An isoleucine on a strand of the target, a bacterial TIR domain-containing protein, lent both its backbone and its side chain to the site occupied by a 63-residue minibinder. Every structure and binding outcome described here came from computation, not from experiment.

Target sequence: MARVFISFAMEDRNLRDFLVGQKRNARTQIDFTDYSVKEPWSSSWKTNCRQRIKSCRGMIGIVTPNTPKADGQLWELKCAIEEGVPLMLIHGYSAPERKLATLPSVISGRQVNLWTEDNVVSFLNRLG

Starting binder: GKYTQYIIRASTLEEALRTARSWYAAIRARLPDAEIEVNIFVTLEDGKLVFDVIIDVQEPPEQ

This is the structural model for those sequences.
Amino acid sequence: MARVFISFAMEDRNLRDFLVGQKRNARTQIDFTDYSVKEPWSSSWKTNCRQRIKSCRGMIGIVTPNTPKADGQLWELKCAIEEGVPLMLIHGYSAPERKLATLPSVISGRQVNLWTEDNVVSFLNRLG
Amino acid sequence: GKYTQYIIRASTLEEALRTARSWYAAIRARLPDAEIEVNIFVTLEDGKLVFDVIIDVQEPPEQ
């Protein structure tokens, strides 16, 4: 069944200097766990983050007034677009005064939908 | 440094987001120097949406 990545703003994070869980959840190789070549934070976490997004059938971006300042979320959205991962944007808040008025450039011109079960299920079904 | 992964299942997006923020805050309070990555995935299982909150915590390299 299609696995979809949900991109959302975290309040205070510079992203992603870390090994992601994909290495832990992949079939563990003795070579892999004994691989002590470099700082585990450097090139491998960025590769793992992009690989994790590539392995998803789609992405749902939760758009809030925090999104323009959420560097991590912006990076995730850009990554999905660059990798050709289908992207659906939804409003994180239903109240009109809590909706983002101006989209950041990475998602400029895209439609932002309401979060409804129908919208999400339809998106997931279109991905296969 | 020590590496820890938390996997928390949620049945709604609101629960998943609340969980992600709550766990992030609690972990940061305990580990001010750790790198924390929070990811949420959704799948369709037996006609129902299932959310997984995955939190990866990497403590800094030992000196």

That isoleucine was target I6. The binder's second strand paired with the target through backbone hydrogen bonds, from binder I40 to target I6 and from binder V42 to target V4. Around this pairing, binder L13, L17 and F51 covered a hydrophobic patch formed by target I6, F8, I62 and W115. Each trial applied its swaps to the best design so far, called the parent.

## Trial 1: N39->D

Binder N39, on the second strand, rested against target F5. Introduced into the parent, N39->D produced no net change in predicted binding, and the swap was not kept. The pose shifted, with the aspartate still on F5 but close to the like charge of target E76. The added charge apparently offered no net advantage.

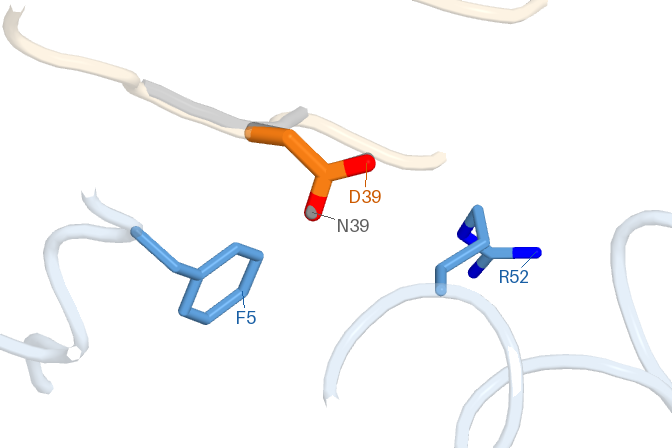
N39->D near target F5 and R52, with the old binder laid onto the new pose, the old side chain in gray, the new one in orange and target residues in blue. These views use one predicted model apiece and draw its polar contacts as dashes; some don't hold up in repeat predictions, and the text doesn't count them.

## Trial 2: E37->R

Binder E37, on the same strand, formed a salt bridge with target R52. Compared with the parent, E37->R produced tighter predicted binding and was carried forward. In a shifted pose, the arginine lay against target W45. Its long chain and flat, positive tip suit an aromatic ring, which may have outweighed the lost salt bridge.

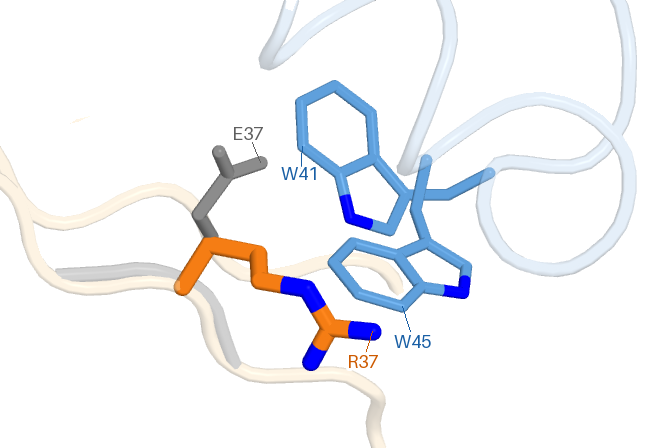
E37->R with target W41 and W45, the old binder laid onto the new pose.

## Trial 3: S22->L

Binder S22, in the first helix, had no lasting contact with the target. Once S22->L was made, the binder was predicted to grip about as tightly as the parent, which stayed in place. Although the pose moved, the leucine found no steady partner either, so its extra hydrophobic surface probably went unused.

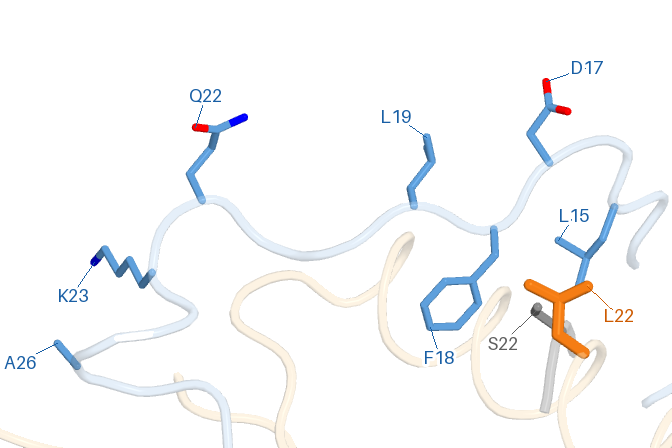
S22->L with target residues including L15, F18, L19 and Q22.

## Trial 4: R21->H

Binder R21, also in the helix, only grazed target M10 and L15. Introduced into the parent, R21->H produced a gain in predicted binding, and this design became the parent. The pose adjusted, and the histidine nestled among target F8, M10, D12 and R13, hydrogen bonding to the backbone of M10 and D12. A compact ring with polar nitrogens seemed to fit this loop better than a long, flexible arginine.

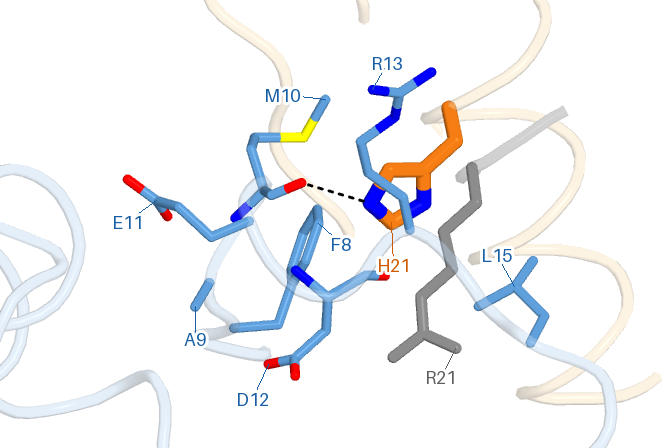
R21->H with target residues including F8, M10, D12 and R13.

## Trial 5: E59->D

Binder E59 sat in a loop near the C terminus and made no steady contact with the target. Compared with the parent, E59->D gave equivalent modelled binding and was set aside. The aspartate was just as unengaged, so shortening the side chain while keeping its charge probably changed little at the interface.

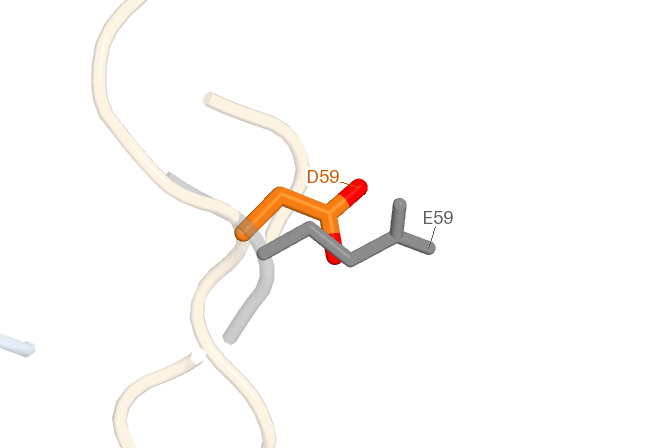
E59->D, with no target residue near enough to be drawn.

## Trial 6: Y3->F/N39->D

Binder Y3, on the first strand, touched target Y35 and S36, while binder N39 lay on target F5 and by now hydrogen bonded to target R52. Once Y3->F/N39->D was made, the expected grip was about the same as the parent's, and the pair was not retained.

In a shifted pose, the phenylalanine met target P40. The aspartate stayed on F5 and formed a salt bridge with R52, but again sat near target E76. Binder R37 gained a salt bridge with E76, while binder H21 lost target F8 and binder E45 lost target M1. These gains and losses may have cancelled.

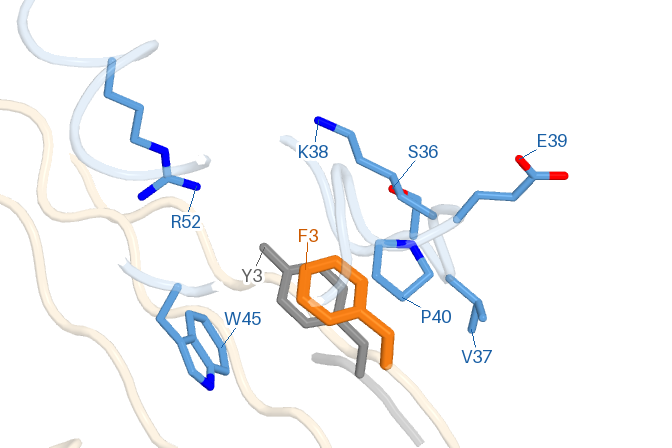
Y3->F with target residues including S36, K38, P40 and W45.

## Trial 7: A25->G/F41->I

Binder A25, in the helix, had no regular target partner, whereas binder F41, on the second strand, lay across target R3, F5, R52 and C56. Introduced into the parent, A25->G/F41->I produced a gain in computed binding, and both swaps were carried forward.

The glycine made no steady contact, the isoleucine fitted against target R3, V4 and F5, and binder H21 lost its contact with target F8. Beta-branched residues favor strands, so isoleucine may have suited the pairing, but neither swap was tested alone and the credit belongs to the pair.

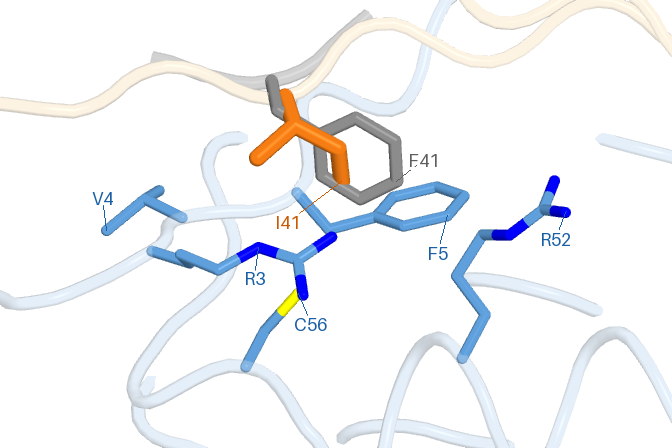
F41->I with target R3, V4, F5, R52 and C56.

## Trial 8: I41->D

Binder I41 sat against target R3, V4 and F5. Compared with the parent, I41->D produced looser predicted binding, so isoleucine stayed. The aspartate formed salt bridges with target R3 and R52 but no longer reached V4 or F5, and binder N39 lost its hydrogen bond to R52. Charge pairing apparently could not replace nonpolar packing here, even between arginines.

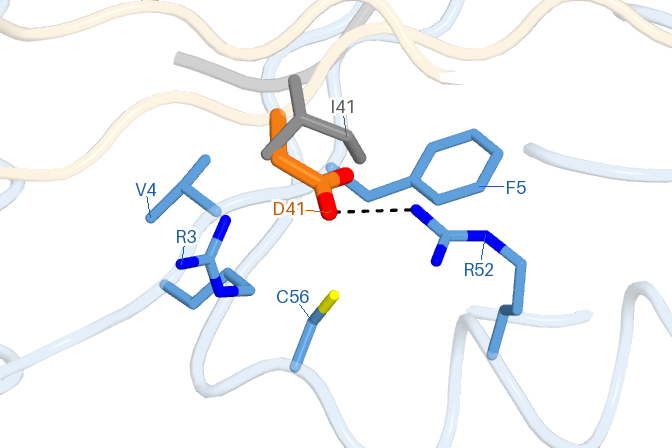
I41->D with target R3, V4, F5, R52 and C56.

## Trial 9: H21->V/N39->Q

Binder H21 touched target M10 and R13 and hydrogen bonded to the backbone of target D12, while binder N39 engaged target F5 and R52. Once H21->V/N39->Q was made, the binder was predicted to grip far more loosely than the parent, and both swaps were dropped.

The glutamine preserved the F5 contact and the R52 hydrogen bond. The valine touched target R13 and I30, but its side chain could not bond to the loop backbone. The pose also moved, adding some contacts elsewhere while separating binder Y3 and D56 from target W41. Losing the histidine was the likelier cause, though this trial did not isolate it.

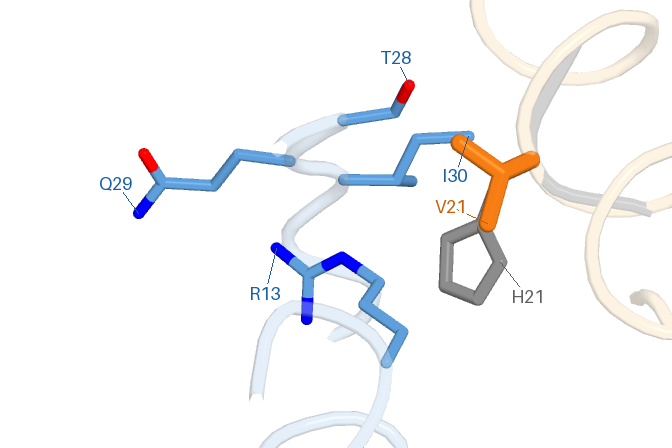
H21->V with target R13, T28, Q29 and I30, the old binder laid onto the new pose.

## Trial 10: A20->E/I41->E

Binder A20, in the helix, lightly brushed target F8 and M10, and binder I41 covered target R3, V4 and F5. Introduced into the parent, A20->E/I41->E produced a loss in predicted binding and was not kept.

Binder E20 formed a salt bridge with target R13, and binder E41 formed one with target R3 while touching target C56. Among other changes in the shifted pose, binder H21 came away from target M10. As in trial 8, an acid at position 41 gave up V4 and F5, a plausible cost, although the helix swap may have contributed.

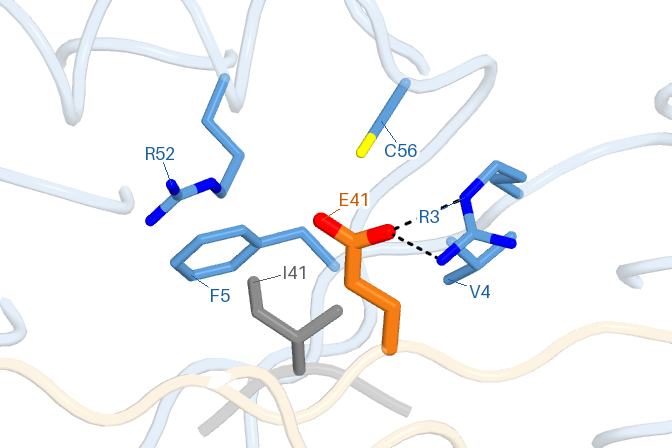
I41->E with target R3, V4, F5, R52 and C56.

## Trial 11: E45->F

Binder E45, late in the second strand, leaned on target M1. Compared with the parent, E45->F produced equivalent computed binding, leaving the parent unchanged. The phenylalanine touched the same methionine, and binder I8 lost contact with target I30. A chain terminus probably offered too little enclosure to reward an aromatic ring.

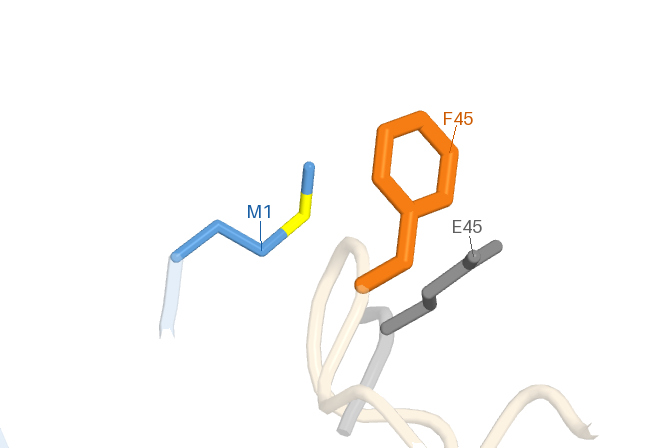
E45->F beside target M1.

## Trial 12: K2->Y

Binder K2, in the N-terminal loop, made only glancing contact with target V37. Once K2->Y was made, the binder was expected to grip more loosely than the parent, so lysine remained. The tyrosine had no steady contact with the target. So small a change in contacts did not explain the loss.

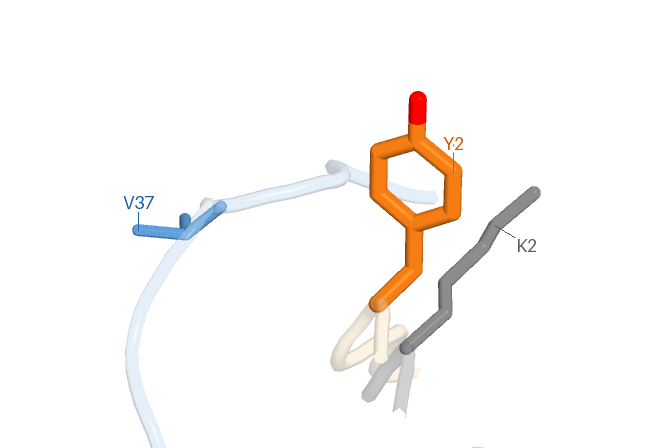
K2->Y with target V37.

## Trial 13: T4->W/S11->W

Binder T4, on the first strand, just skimmed target S36, and binder S11, in a loop, had no consistent partner. Introduced into the parent, T4->W/S11->W produced no net change in modelled binding and was left out. Neither tryptophan settled on the target, and binder I8 lost target I30. Bulk alone seemed to add nothing at these positions.

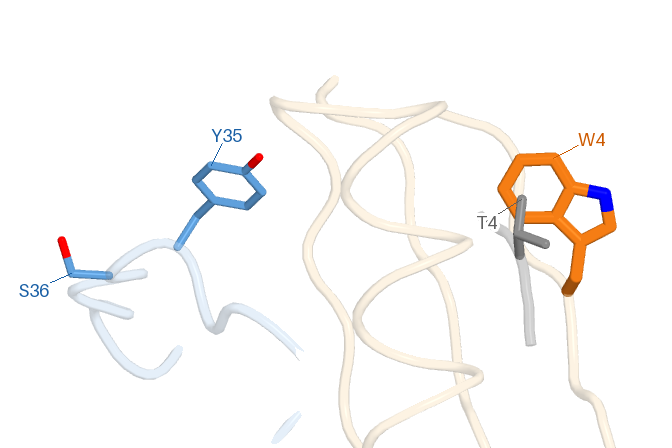
T4->W with target Y35 and S36.

## Trial 14: Y3->F

In the current parent, binder Y3 lay against target K38 and W41. Compared with that parent, Y3->F produced tighter predicted binding and was carried forward.

The phenylalanine itself only grazed target W45, but the pose shifted. Binder H21 gained contact with target F32 and a hydrogen bond to target Y35, and binder Y24 also met Y35. Binder I8 and D56 lost target I30 and W41, respectively. Removing the hydroxyl may have helped indirectly, by letting the helix seat better. The same swap brought no predicted gain in trial 6, alongside N39->D and in an earlier parent, so its value appeared to depend on context.

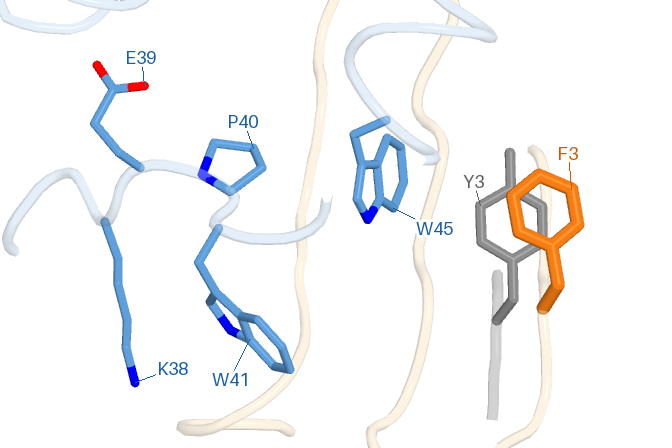
Y3->F with target K38, E39, P40, W41 and W45.

## Trial 15: L49->A

Binder L49, on the third strand, pressed against V120 and V121 in a target helix. Once L49->A was made, the predicted grip was looser than the parent's, and leucine was retained. The alanine reached neither valine, binder L44 lost target V121, and binder Q58 lost target W45. This hydrophobic patch probably needed the leucine's longer reach.

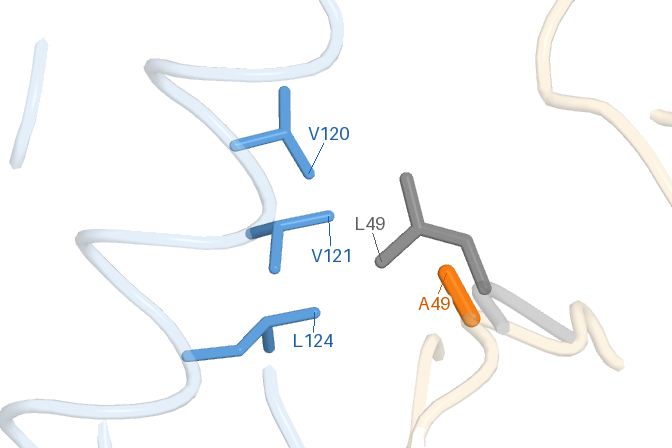
L49->A with target V120, V121 and L124.

## Trial 16: H21->D

Binder H21 now sat among target M10, R13 and F32, hydrogen bonding to target Y35 and the backbone of target D12. Introduced into the parent, H21->D produced a large loss in predicted binding and was discarded.

The aspartate touched only R13. As the pose shifted, binder Y24 lost target V37 and its hydrogen bond to the backbone of target K38, and binder R28 also left K38. The histidine's combination of ring packing and hydrogen bonding had likely helped position the whole helix.

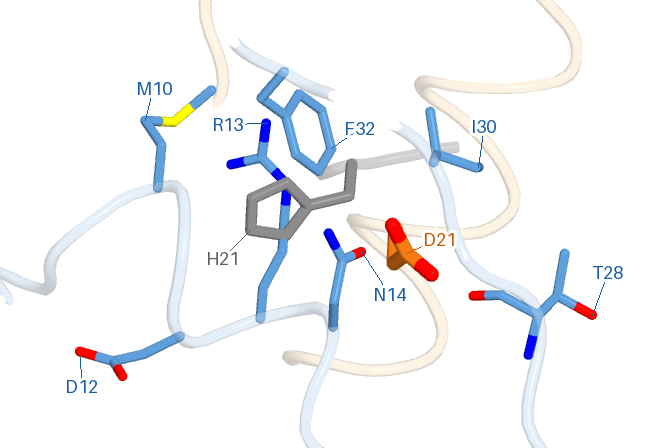
H21->D with target residues including M10, D12, R13 and F32.

## The best design and what the target wants

The best design came from trial 14 and carried Y3->F/R21->H/A25->G/E37->R/F41->I. Its predicted binding was far better than that of the starting binder, and its interface was modelled with confidence.

Final binder: GKFTQYIIRASTLEEALRTAHSWYGAIRARLPDAEIRVNIIVTLEDGKLVFDVIIDVQEPPEQ

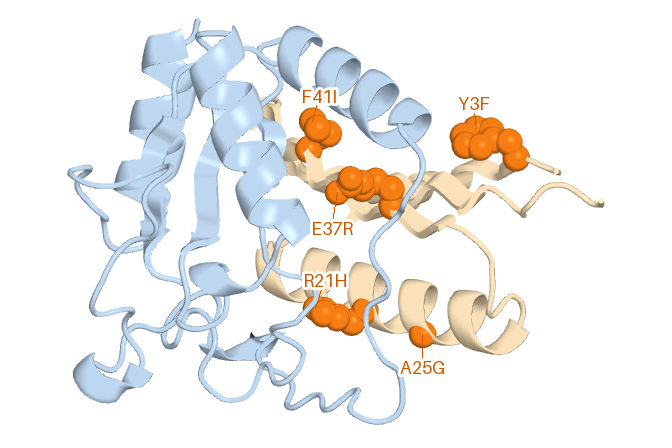
The whole final complex, with the target in pale blue, the binder in pale orange and the side chains that differ from the start as orange spheres.

The modelled interface rested on binder I40 and V42 pairing with the backbone of target I6 and V4, with binder L13, L17 and F51 covering the hydrophobic surface around target I6, F8 and W115. Binder E35 added hydrogen bonds to target W41, S42 and W45, and binder D56 formed a salt bridge with target R52. None of these binder positions was varied, so their importance was inferred from contacts alone.

Among the binder positions tested, the predictions favored histidine at 21, to pack and hydrogen bond in the target loop from M10 to R13, and arginine over glutamate at 37, beside target W45. They also favored a nonpolar side chain at 41 (isoleucine, which arrived together with glycine at 25), leucine over alanine at 49 and, in the later parent, phenylalanine at 3. Asparagine sufficed at 39, and larger hydrophobic residues at 4, 11, 22 and 45 brought no predicted benefit. The predictions argued against tyrosine at 2, against trading the packing at 41 for an acid's salt bridges and, most strongly, against giving up the histidine at 21.